# Design review: a minibinder against a bacterial peptidase S1 domain

The starting design was a 64-residue minibinder that laid its last strand along a strand of the target, a bacterial peptidase S1 domain-containing protein. All structures and binding outcomes here were computed, and none came from an assay.

Target sequence: MLRMLLGAFCFCTLPCKAIVFEATGDPGHNTTAPTGAFANSGWQYEGTYGSYLGTMIAPQYFITAQHIGTQGTTFTSSGIFNGGSDITYNIDTAANGGLGYWDISGTDLRLFKIQGTFSTYAPLYTGSSEVGMTMEINGRGGPRGADVIVGGTLQGWEATSPDGVARWGSNTVSSIYSSAVGNLLTATFSASGTAEEATLSNGDSGGGVFVNDGGIWKLAGVNYSVDGMFDTNNTVGDGSEFNAALTDRGGLYQGSDAFGWTFIPQLPVDNPSSMYASRISTSSAEIMAITAVPEPGSALLAMLALSFAVFPRRRITRRA

Starting binder sequence: MKPLARIGNYELTDIIESDDGTVTLVLRNIDSDDPDDDENIQKNTIPEEDFDEEDLGGFAFTLV

The two are predicted to dock like this:
Amino acid sequence: MLRMLLGAFCFCTLPCKAIVFEATGDPGHNTTAPTGAFANSGWQYEGTYGSYLGTMIAPQYFITAQHIGTQGTTFTSSGIFNGGSDITYNIDTAANGGLGYWDISGTDLRLFKIQGTFSTYAPLYTGSSEVGMTMEINGRGGPRGADVIVGGTLQGWEATSPDGVARWGSNTVSSIYSSAVGNLLTATFSASGTAEEATLSNGDSGGGVFVNDGGIWKLAGVNYSVDGMFDTNNTVGDGSEFNAALTDRGGLYQGSDAFGWTFIPQLPVDNPSSMYASRISTSSAEIMAITAVPEPGSALLAMLALSFAVFPRRRITRRA
Amino acid sequence: MKPLARIGNYELTDIIESDDGTVTLVLRNIDSDDPDDDENIQKNTIPEEDFDEEDLGGFAFTLV
Repeated sequence: MLRMLLGAFCFCTLPCKAIVFEATGDPGHNTTAPTGAFANSGWQYEGTYGSYLGTMIAPQYFITAQHIGTQGTTFTSSGIFNGGSDITYNIDTAANGGLGYWDISGTDLRLFKIQGTFSTYAPLYTGSSEVGMTMEINGRGGPRGADVIVGGTLQGWEATSPDGVARWGSNTVSSIYSSAVGNLLTATFSASGTAEEATLSNGDSGGGVFVNDGGIWKLAGVNYSVDGMFDTNNTVGDGSEFNAALTDRGGLYQGSDAFGWTFIPQLPVDNPSSMYASRISTSSAEIMAITAVPEPGSALLAMLALSFAVFPRRRITRRA
Repeated sequence: MKPLARIGNYELTDIIESDDGTVTLVLRNIDSDDPDDDENIQKNTIPEEDFDEEDLGGFAFTLV
């Protein structure tokens, strides 16, 4: 089925796709573990949390996006990610004084503790030099949809509904954006970008963004948002707004019905839309403080064991 | 509130409340040599009753 901007044509998106790729609309693209330059770049640390992804970051913890809310009581390291069998973990819903999660201050990051132990987990990027680094991006969002044509020029693709399939892509960190939810890594959706150039769509939240730090892939971000919405006009409430991955925003309006629409001029140089991911490095100390804390029972047992080791029963011998 | 949002070269620089019950969001092309020239200013005016300052974080973003 082909989606058209005009007329009564059926919407197509069979087959459906997640993570939007610049080079291809193929639904099977990058649906299995990366090889070559991206081998073991982060996909192996991903797992499913309801309709979204999360990333294993410590022996008993995974991280995801706060804004997706509570998506159930399990986290699954599926065989498609780990190269083996599906492994499902129960979330410890009594953790953190019964709340069942930790929200990282001033950000969209949320941590969950599991019952059990992950056999592997991602190292965190703790530096400050993300701009210019190569990204590997993971997500379970919606695919590339209908063409966006502005003045006869193909400028991108509309977003669609998530299809339940995880995919990976690449990009380059273009900048750091300071927002009301903390620092965000940004990456543009460029027509002349990387070979696996990708951006986010609805449902990609919570997936991990990994950077190559001197040959070692480390979790540097958690998928948050994209530029949007877009419109071909500035009329509030006419229902013509859409989400899209655009290699060039020129000739379109960006904004919302709530705050109005701002025109983006058509220029000779492309003005691509961007994706945004919550920056791990600015929260790494708070994250590590949570993930290093043992269970209360384990801490008590360790303290009791230390007390016995420090204060052995003494035999007192006196000489007159 | 600053900086609230940026759309391309335009940045939200002013939020003006008017006695007529409207709020005007002023976006300026801050990369221009003359950002106060009318060609470098865009204004979005909305009813005050529809304006929620807490939603400015989503001014030009879509959560994924």

Binder residues A60, F61 and T62 made backbone hydrogen bonds with target G228 and V226, and the terminal V64 sat in a pocket lined by target residues including L200, S205 and Y224. In a second patch, binder L25, I46, F51, D55, L56 and F59 gathered around target F259, while binder Q42 and N44 hydrogen-bonded to the target between F259 and F263.

Each candidate was made from the best design at that point, called the parent sequence.

## 1. Q42F, A60F and T62I

Binder Q42 had hydrogen-bonded to the backbone of target F263, A60 to target G228 and Q254, and T62 to target V226 and N243. In silico, the three replacements sharply lowered affinity. No reliable bound structure emerged. Lost polar side chains or added bulk could have been responsible, but this candidate did not separate them.

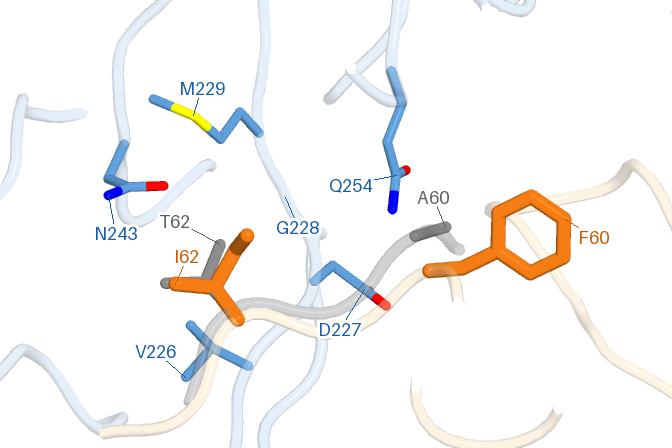
T62I and A60F are shown near target V226, G228, N243 and Q254, with old side chains gray, new ones orange and target residues blue. These views use one predicted model apiece and draw its polar contacts as dashes; the text counts only contacts that most of the models share.

## 2. L56F, F59Y and T62M

Binder L56 and F59 had rested against target F259, and T62 had bonded to target V226 and N243. When these replacements were introduced, the predicted complex was far weaker, and the binder could not be placed with confidence. Methionine lacks threonine's hydroxyl, so losing the N243 bond was one possible cause, as was crowding around F259.

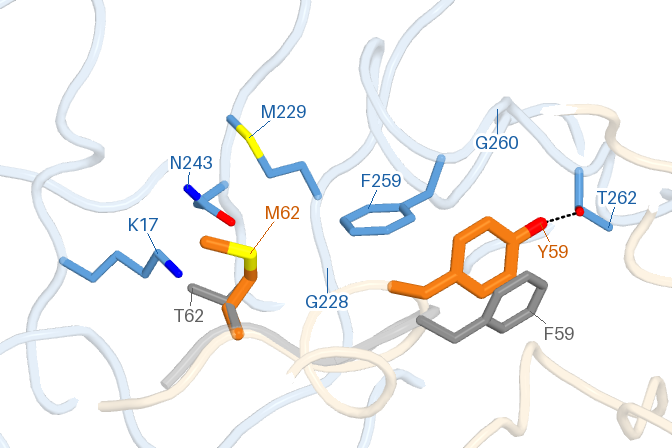
T62M and F59Y are shown with target G228, N243, F259 and T262.

## 3. Q42F

Binder Q42 had lain against target F263 and hydrogen-bonded to its backbone. Q42F was tried alone, and modelled binding dropped steeply. The bound arrangement was again uncertain. A phenyl ring cannot reproduce the amide's hydrogen bond, which probably mattered. This replacement alone could have accounted for the first candidate's result.

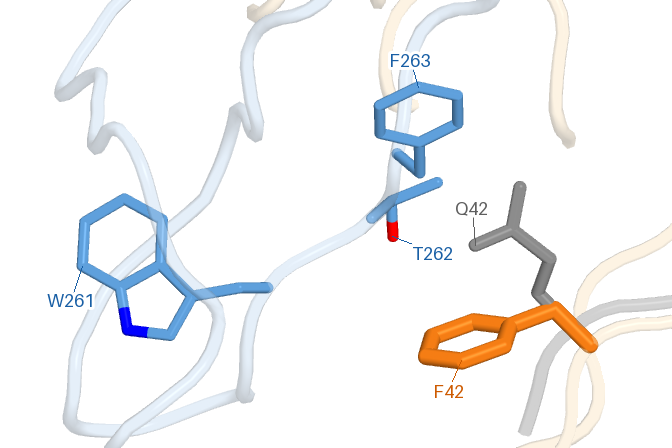
Q42F is overlaid on the parent's pose beside target W261, T262 and F263.

## 4. I7V, N44W and F51L

Binder I7 had touched target Q254, T262 and I264, N44 had hydrogen-bonded to target F259 and T262, and F51 had touched F259. Against the parent sequence, predicted binding was much weaker, with no dependable complex to inspect. Tryptophan may have been too large for position 44, although the two smaller side chains could also have cost packing.

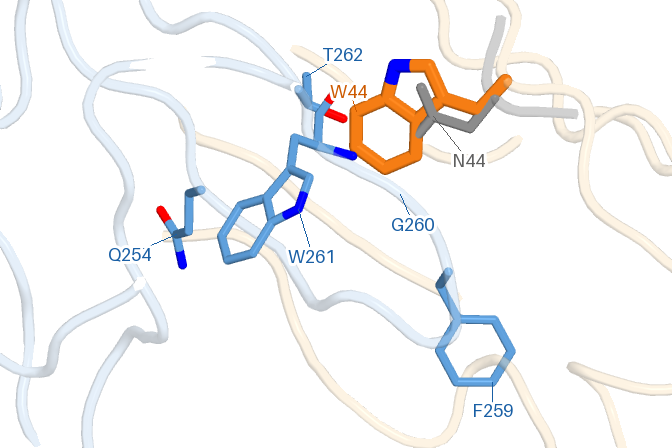
N44W is overlaid on the parent's pose near target F259, G260, W261 and T262.

## 5. L63I

Binder L63 had lain against target H67 and Y224. With L63I, the binder was predicted to hold the target about as tightly. Isoleucine kept both contacts, suggesting that the branch point mattered little, though binder V64 lost touch with target N223. The starting design remained the parent sequence.

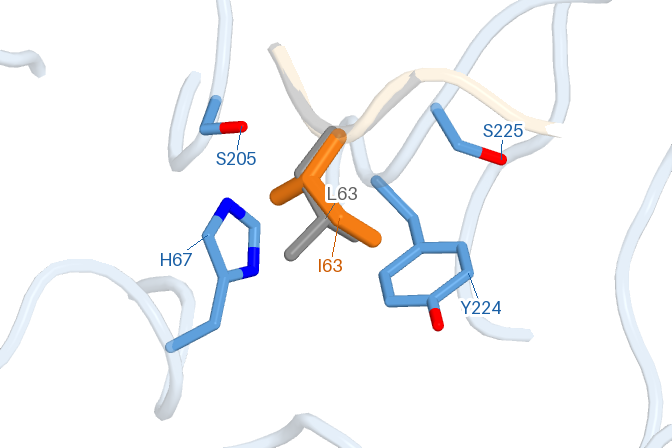
L63I is shown with target H67, S205, Y224 and S225.

## 6. N44H, F59Y and L63E

Binder N44 had bonded to target T262 and the F259 backbone, F59 had touched F259, and L63 had touched target H67 and Y224. In silico, the replacements raised affinity, and all three were carried forward.

Binder H44 kept the T262 bond and the contact with target G260, gave up the F259 bond and reached target W261. Binder Y59 and E63 kept their predecessors' partners. The histidine ring plausibly helped by adding packing surface while still hydrogen-bonding, but the gain could not be assigned to any one replacement.

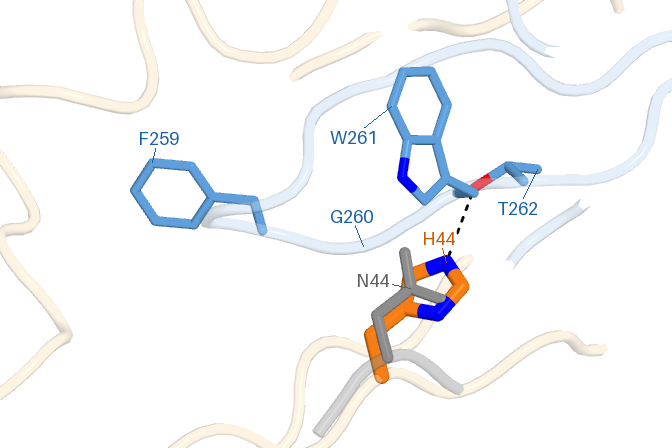
N44H is shown with target F259, G260, W261 and T262.

## 7. V64I

Binder V64 had occupied the pocket around target L200, S205 and Y224, held by backbone hydrogen bonds. When V64I was introduced, the modelled complex was about as tight as before. Isoleucine added contact with target N202 and another backbone bond to S205. The pocket apparently accepted the extra carbon without rewarding it, and valine stayed.

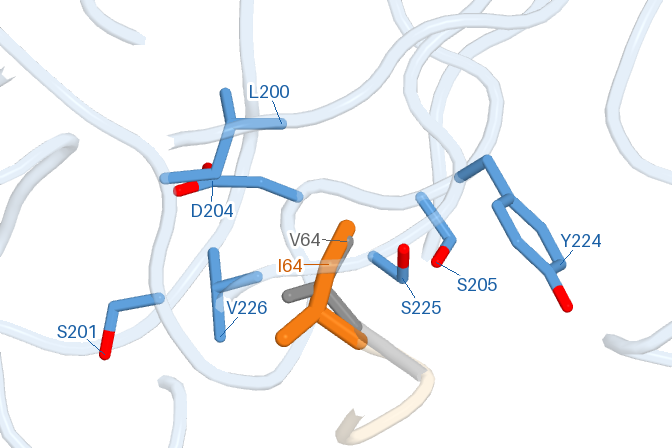
V64I is shown among target L200, S201, D204, S205, Y224 and V226.

## 8. F61E

Binder F61 had set its ring against target Y177 and Y276 and paired its backbone with target G228. Compared with the parent sequence, F61E was roughly equivalent in predicted binding and was not kept. Glutamate lost Y177, retained Y276 and the backbone bond, and hydrogen-bonded to target S225. The new polar contact may have offset the lost aromatic packing.

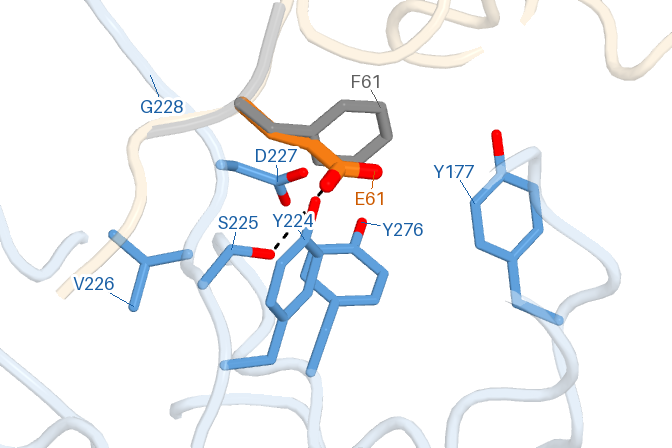
F61E is shown with target Y177, S225, G228 and Y276.

## 9. L4F, N9D and L56F

Binder L4 had only grazed target Y177, N9 had brushed target L267 and N271, and L56 had pressed on target F259. The three were tried together, and computed binding fell heavily.

Binder F4 gained packing and a backbone hydrogen bond with Y177, D9 stayed marginal, and F56 still met F259, while V64 lost target N223. These contacts did not explain so large a loss. L56F had now appeared in two poor candidates, but never alone.

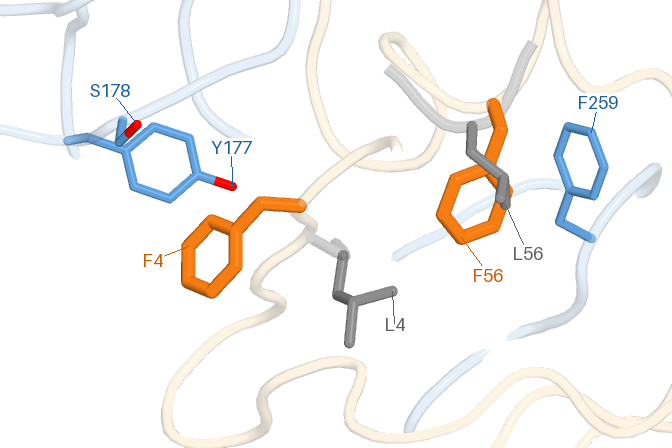
L4F and L56F are shown with target Y177, S178 and F259.

## 10. F61P

Binder F61 had contacted target Y177 and Y276, with its backbone bonded to target G228. With F61P, the binder appeared far less tightly bound in the model.

Proline touched target S225 and Y276 but lost the G228 bond. Binder T62 picked up a bond to G228, while F51, D55 and L56 all left target F259. Since glutamate had been tolerated here, the likely cause lay in the backbone: proline has no amide hydrogen to donate and fits poorly in a paired strand.

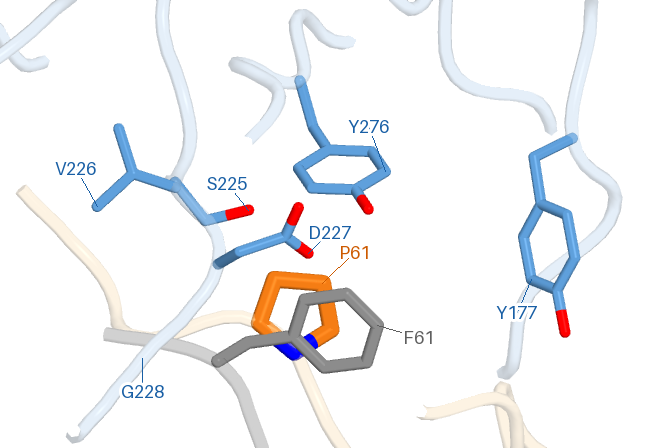
F61P is shown with target Y177, S225, G228 and Y276.

## 11. A60F, T62L and V64T

Binder A60 had bonded to target G228 and Q254, T62 had bonded to target V226 and N243, and V64 had filled the terminal pocket. In silico, these replacements greatly lowered affinity.

Binder F60 lost both backbone bonds, L62 touched N243 without hydrogen-bonding to it, and T64 traded some packing for bonds to target S205 and Y224. Binder Y10 reached target P265, but F51, D55 and L56 again left target F259. Bulk at position 60 may have displaced the strand, though either other replacement could have contributed.

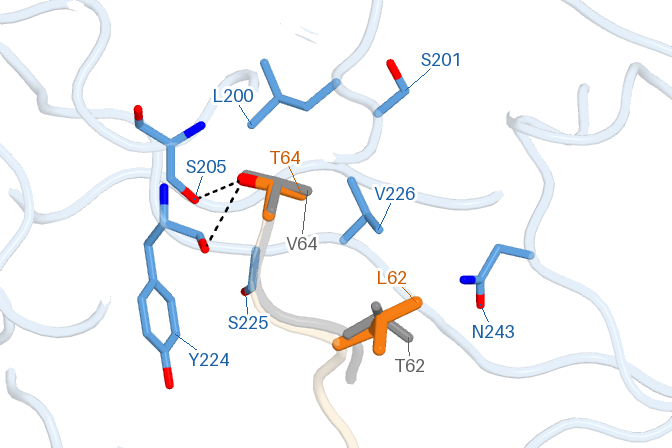
V64T and T62L are shown with target L200, S205, Y224, V226 and N243.

## 12. A60G

Binder A60 had leaned on target Q254 and bonded through its backbone to Q254 and G228. When A60G was introduced, the predicted complex was tighter, and this candidate became the parent sequence.

Glycine kept both bonds and gave up the Q254 packing. Binder Y59 gained contact with target G260, while V64 lost target N223. Removing the methyl group probably relieved crowding or freed the backbone, letting the neighbouring tyrosine settle against the target.

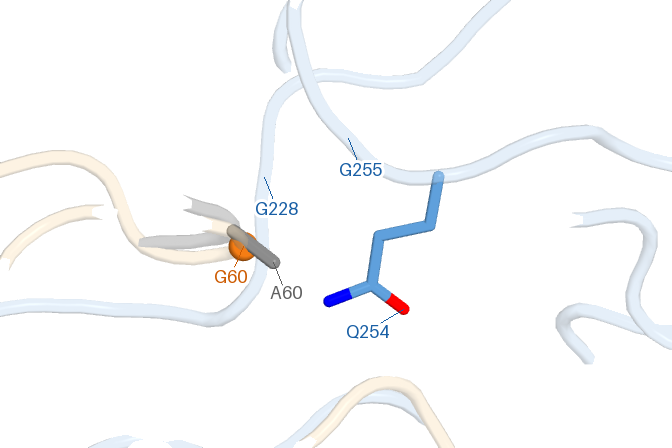
A60G is shown with target G228, Q254 and G255.

## 13. L27F

Binder L27 had made only glancing contact with target T262. L27F was tried, and modelled binding held about steady, so leucine stayed. The larger ring remained peripheral. Binder I7 gained contact with target I264, and Y59 exchanged a bond to the target F259 backbone for one to T262, shifts that seemingly balanced out.

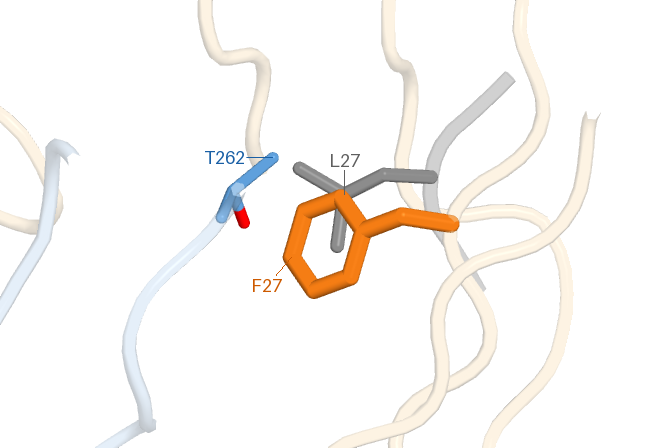
L27F is shown with target T262.

## 14. D55N

Binder D55, in the helix, had rested against target F259. Relative to the parent sequence, D55N was about equivalent in predicted affinity and was not adopted. Asparagine only skimmed F259, and binder V64 gained a backbone bond to target S205. The negative charge at position 55 therefore seemed dispensable.

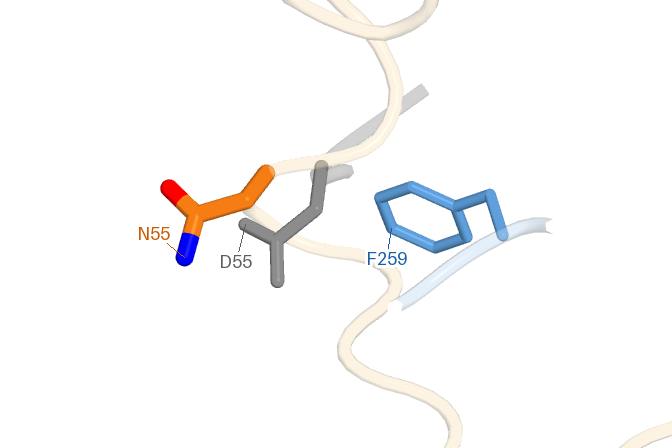
D55N is shown with target F259.

## 15. E11Y

Binder E11, on the second strand, had made no lasting contact with the target. With E11Y, the binder was predicted to bind much less tightly, and its placement became unreliable. The interface contacts offered no explanation, though an effect on the binder's own fold was possible.

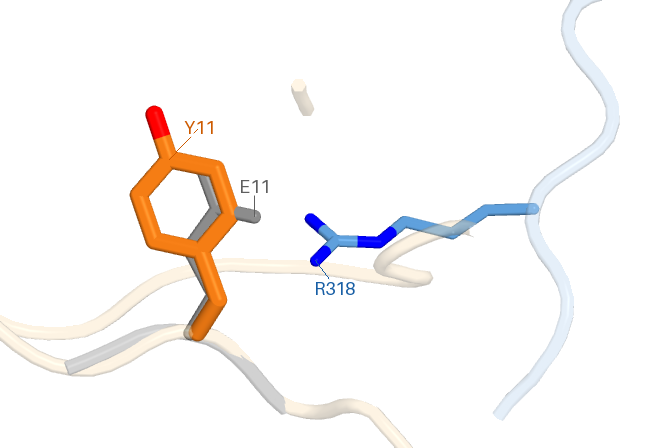
E11Y is overlaid on the parent's pose, with target R318 drawn.

## 16. L56I

Binder L56 had packed from the helix onto target F259. In silico, L56I left affinity essentially unaltered, and leucine was retained. Isoleucine kept the contact, suggesting that either aliphatic side chain of this size suited the ring.

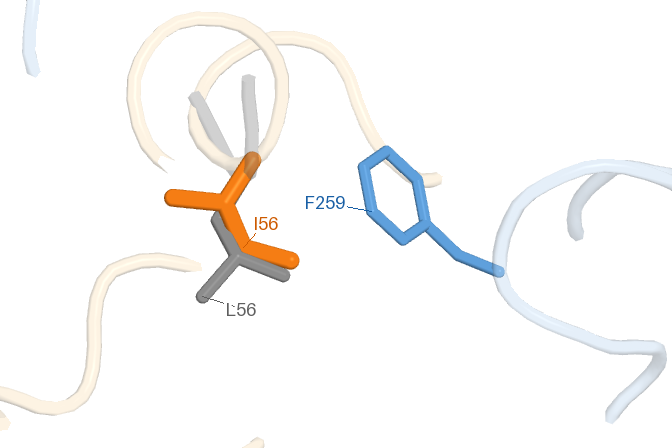
L56I is shown with target F259.

## 17. I7L, E11I and H44T

Binder I7 had touched target Q254 and T262, and E11 had lacked a steady partner. Binder H44 had lain across target F259, G260 and W261 while bonding to T262. When the three replacements were introduced, the modelled complex was far weaker.

Binder L7 kept only Q254, I11 remained unengaged, and T44 lost the T262 bond and most of its packing. Binder Y10, Q42 and Y59 also lost packing, despite new bonds from binder G8 and N9 to target D227, R249 and N271. Threonine was perhaps too short to stand in for histidine, but position 11 had already proved sensitive, so the cause remained unresolved.

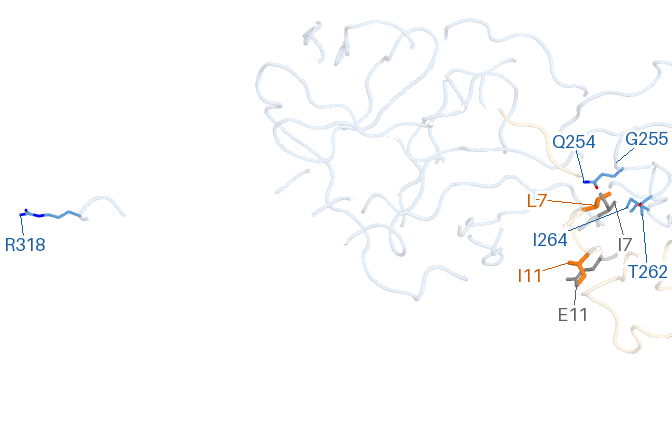
I7L and E11I are shown with target Q254, T262, I264 and R318.

## The final design and what the target favored

The best design was candidate 12, carrying N44H, F59Y, A60G and L63E. Its predicted binding was far better than the starting design's, and its interface was modelled with confidence.

Final binder sequence: MKPLARIGNYELTDIIESDDGTVTLVLRNIDSDDPDDDENIQKHTIPEEDFDEEDLGGYGFTEV

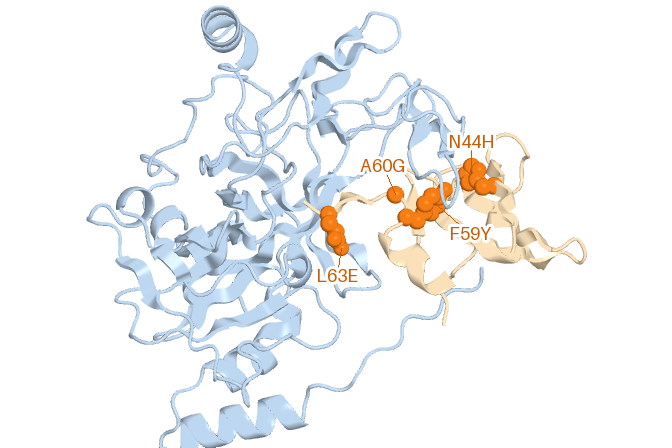
The whole final complex is shown with the target pale blue, the binder pale orange and side chains that differ from the start as orange spheres.

The predictions favored a binder whose last residues paired their backbone with target Y224, V226 and G228. Binder position 60 did best as glycine, the only gain traced to a single replacement. Position 61 accepted phenylalanine or glutamate, both of which kept the G228 bond. Threonine at 62 supplied a hydrogen bond to target N243, and every candidate replacing it fared badly, although each carried other changes. Position 63 accommodated leucine, isoleucine or glutamate, and the terminal pocket took valine or isoleucine at 64.

Around target F259, the favored design kept a largely hydrophobic cradle of binder L25, I46, F51, L56 and Y59, with isoleucine acceptable at 56. Beside it, the predictions favored side chains that could both pack and hydrogen-bond: binder Q42 at target F263 and H44 at target T262. They argued most directly against proline at binder position 61, phenylalanine at 42 and tyrosine at 11. Phenylalanine at 56 or 60 and tryptophan or threonine at 44 also looked risky, but were seen only in combinations.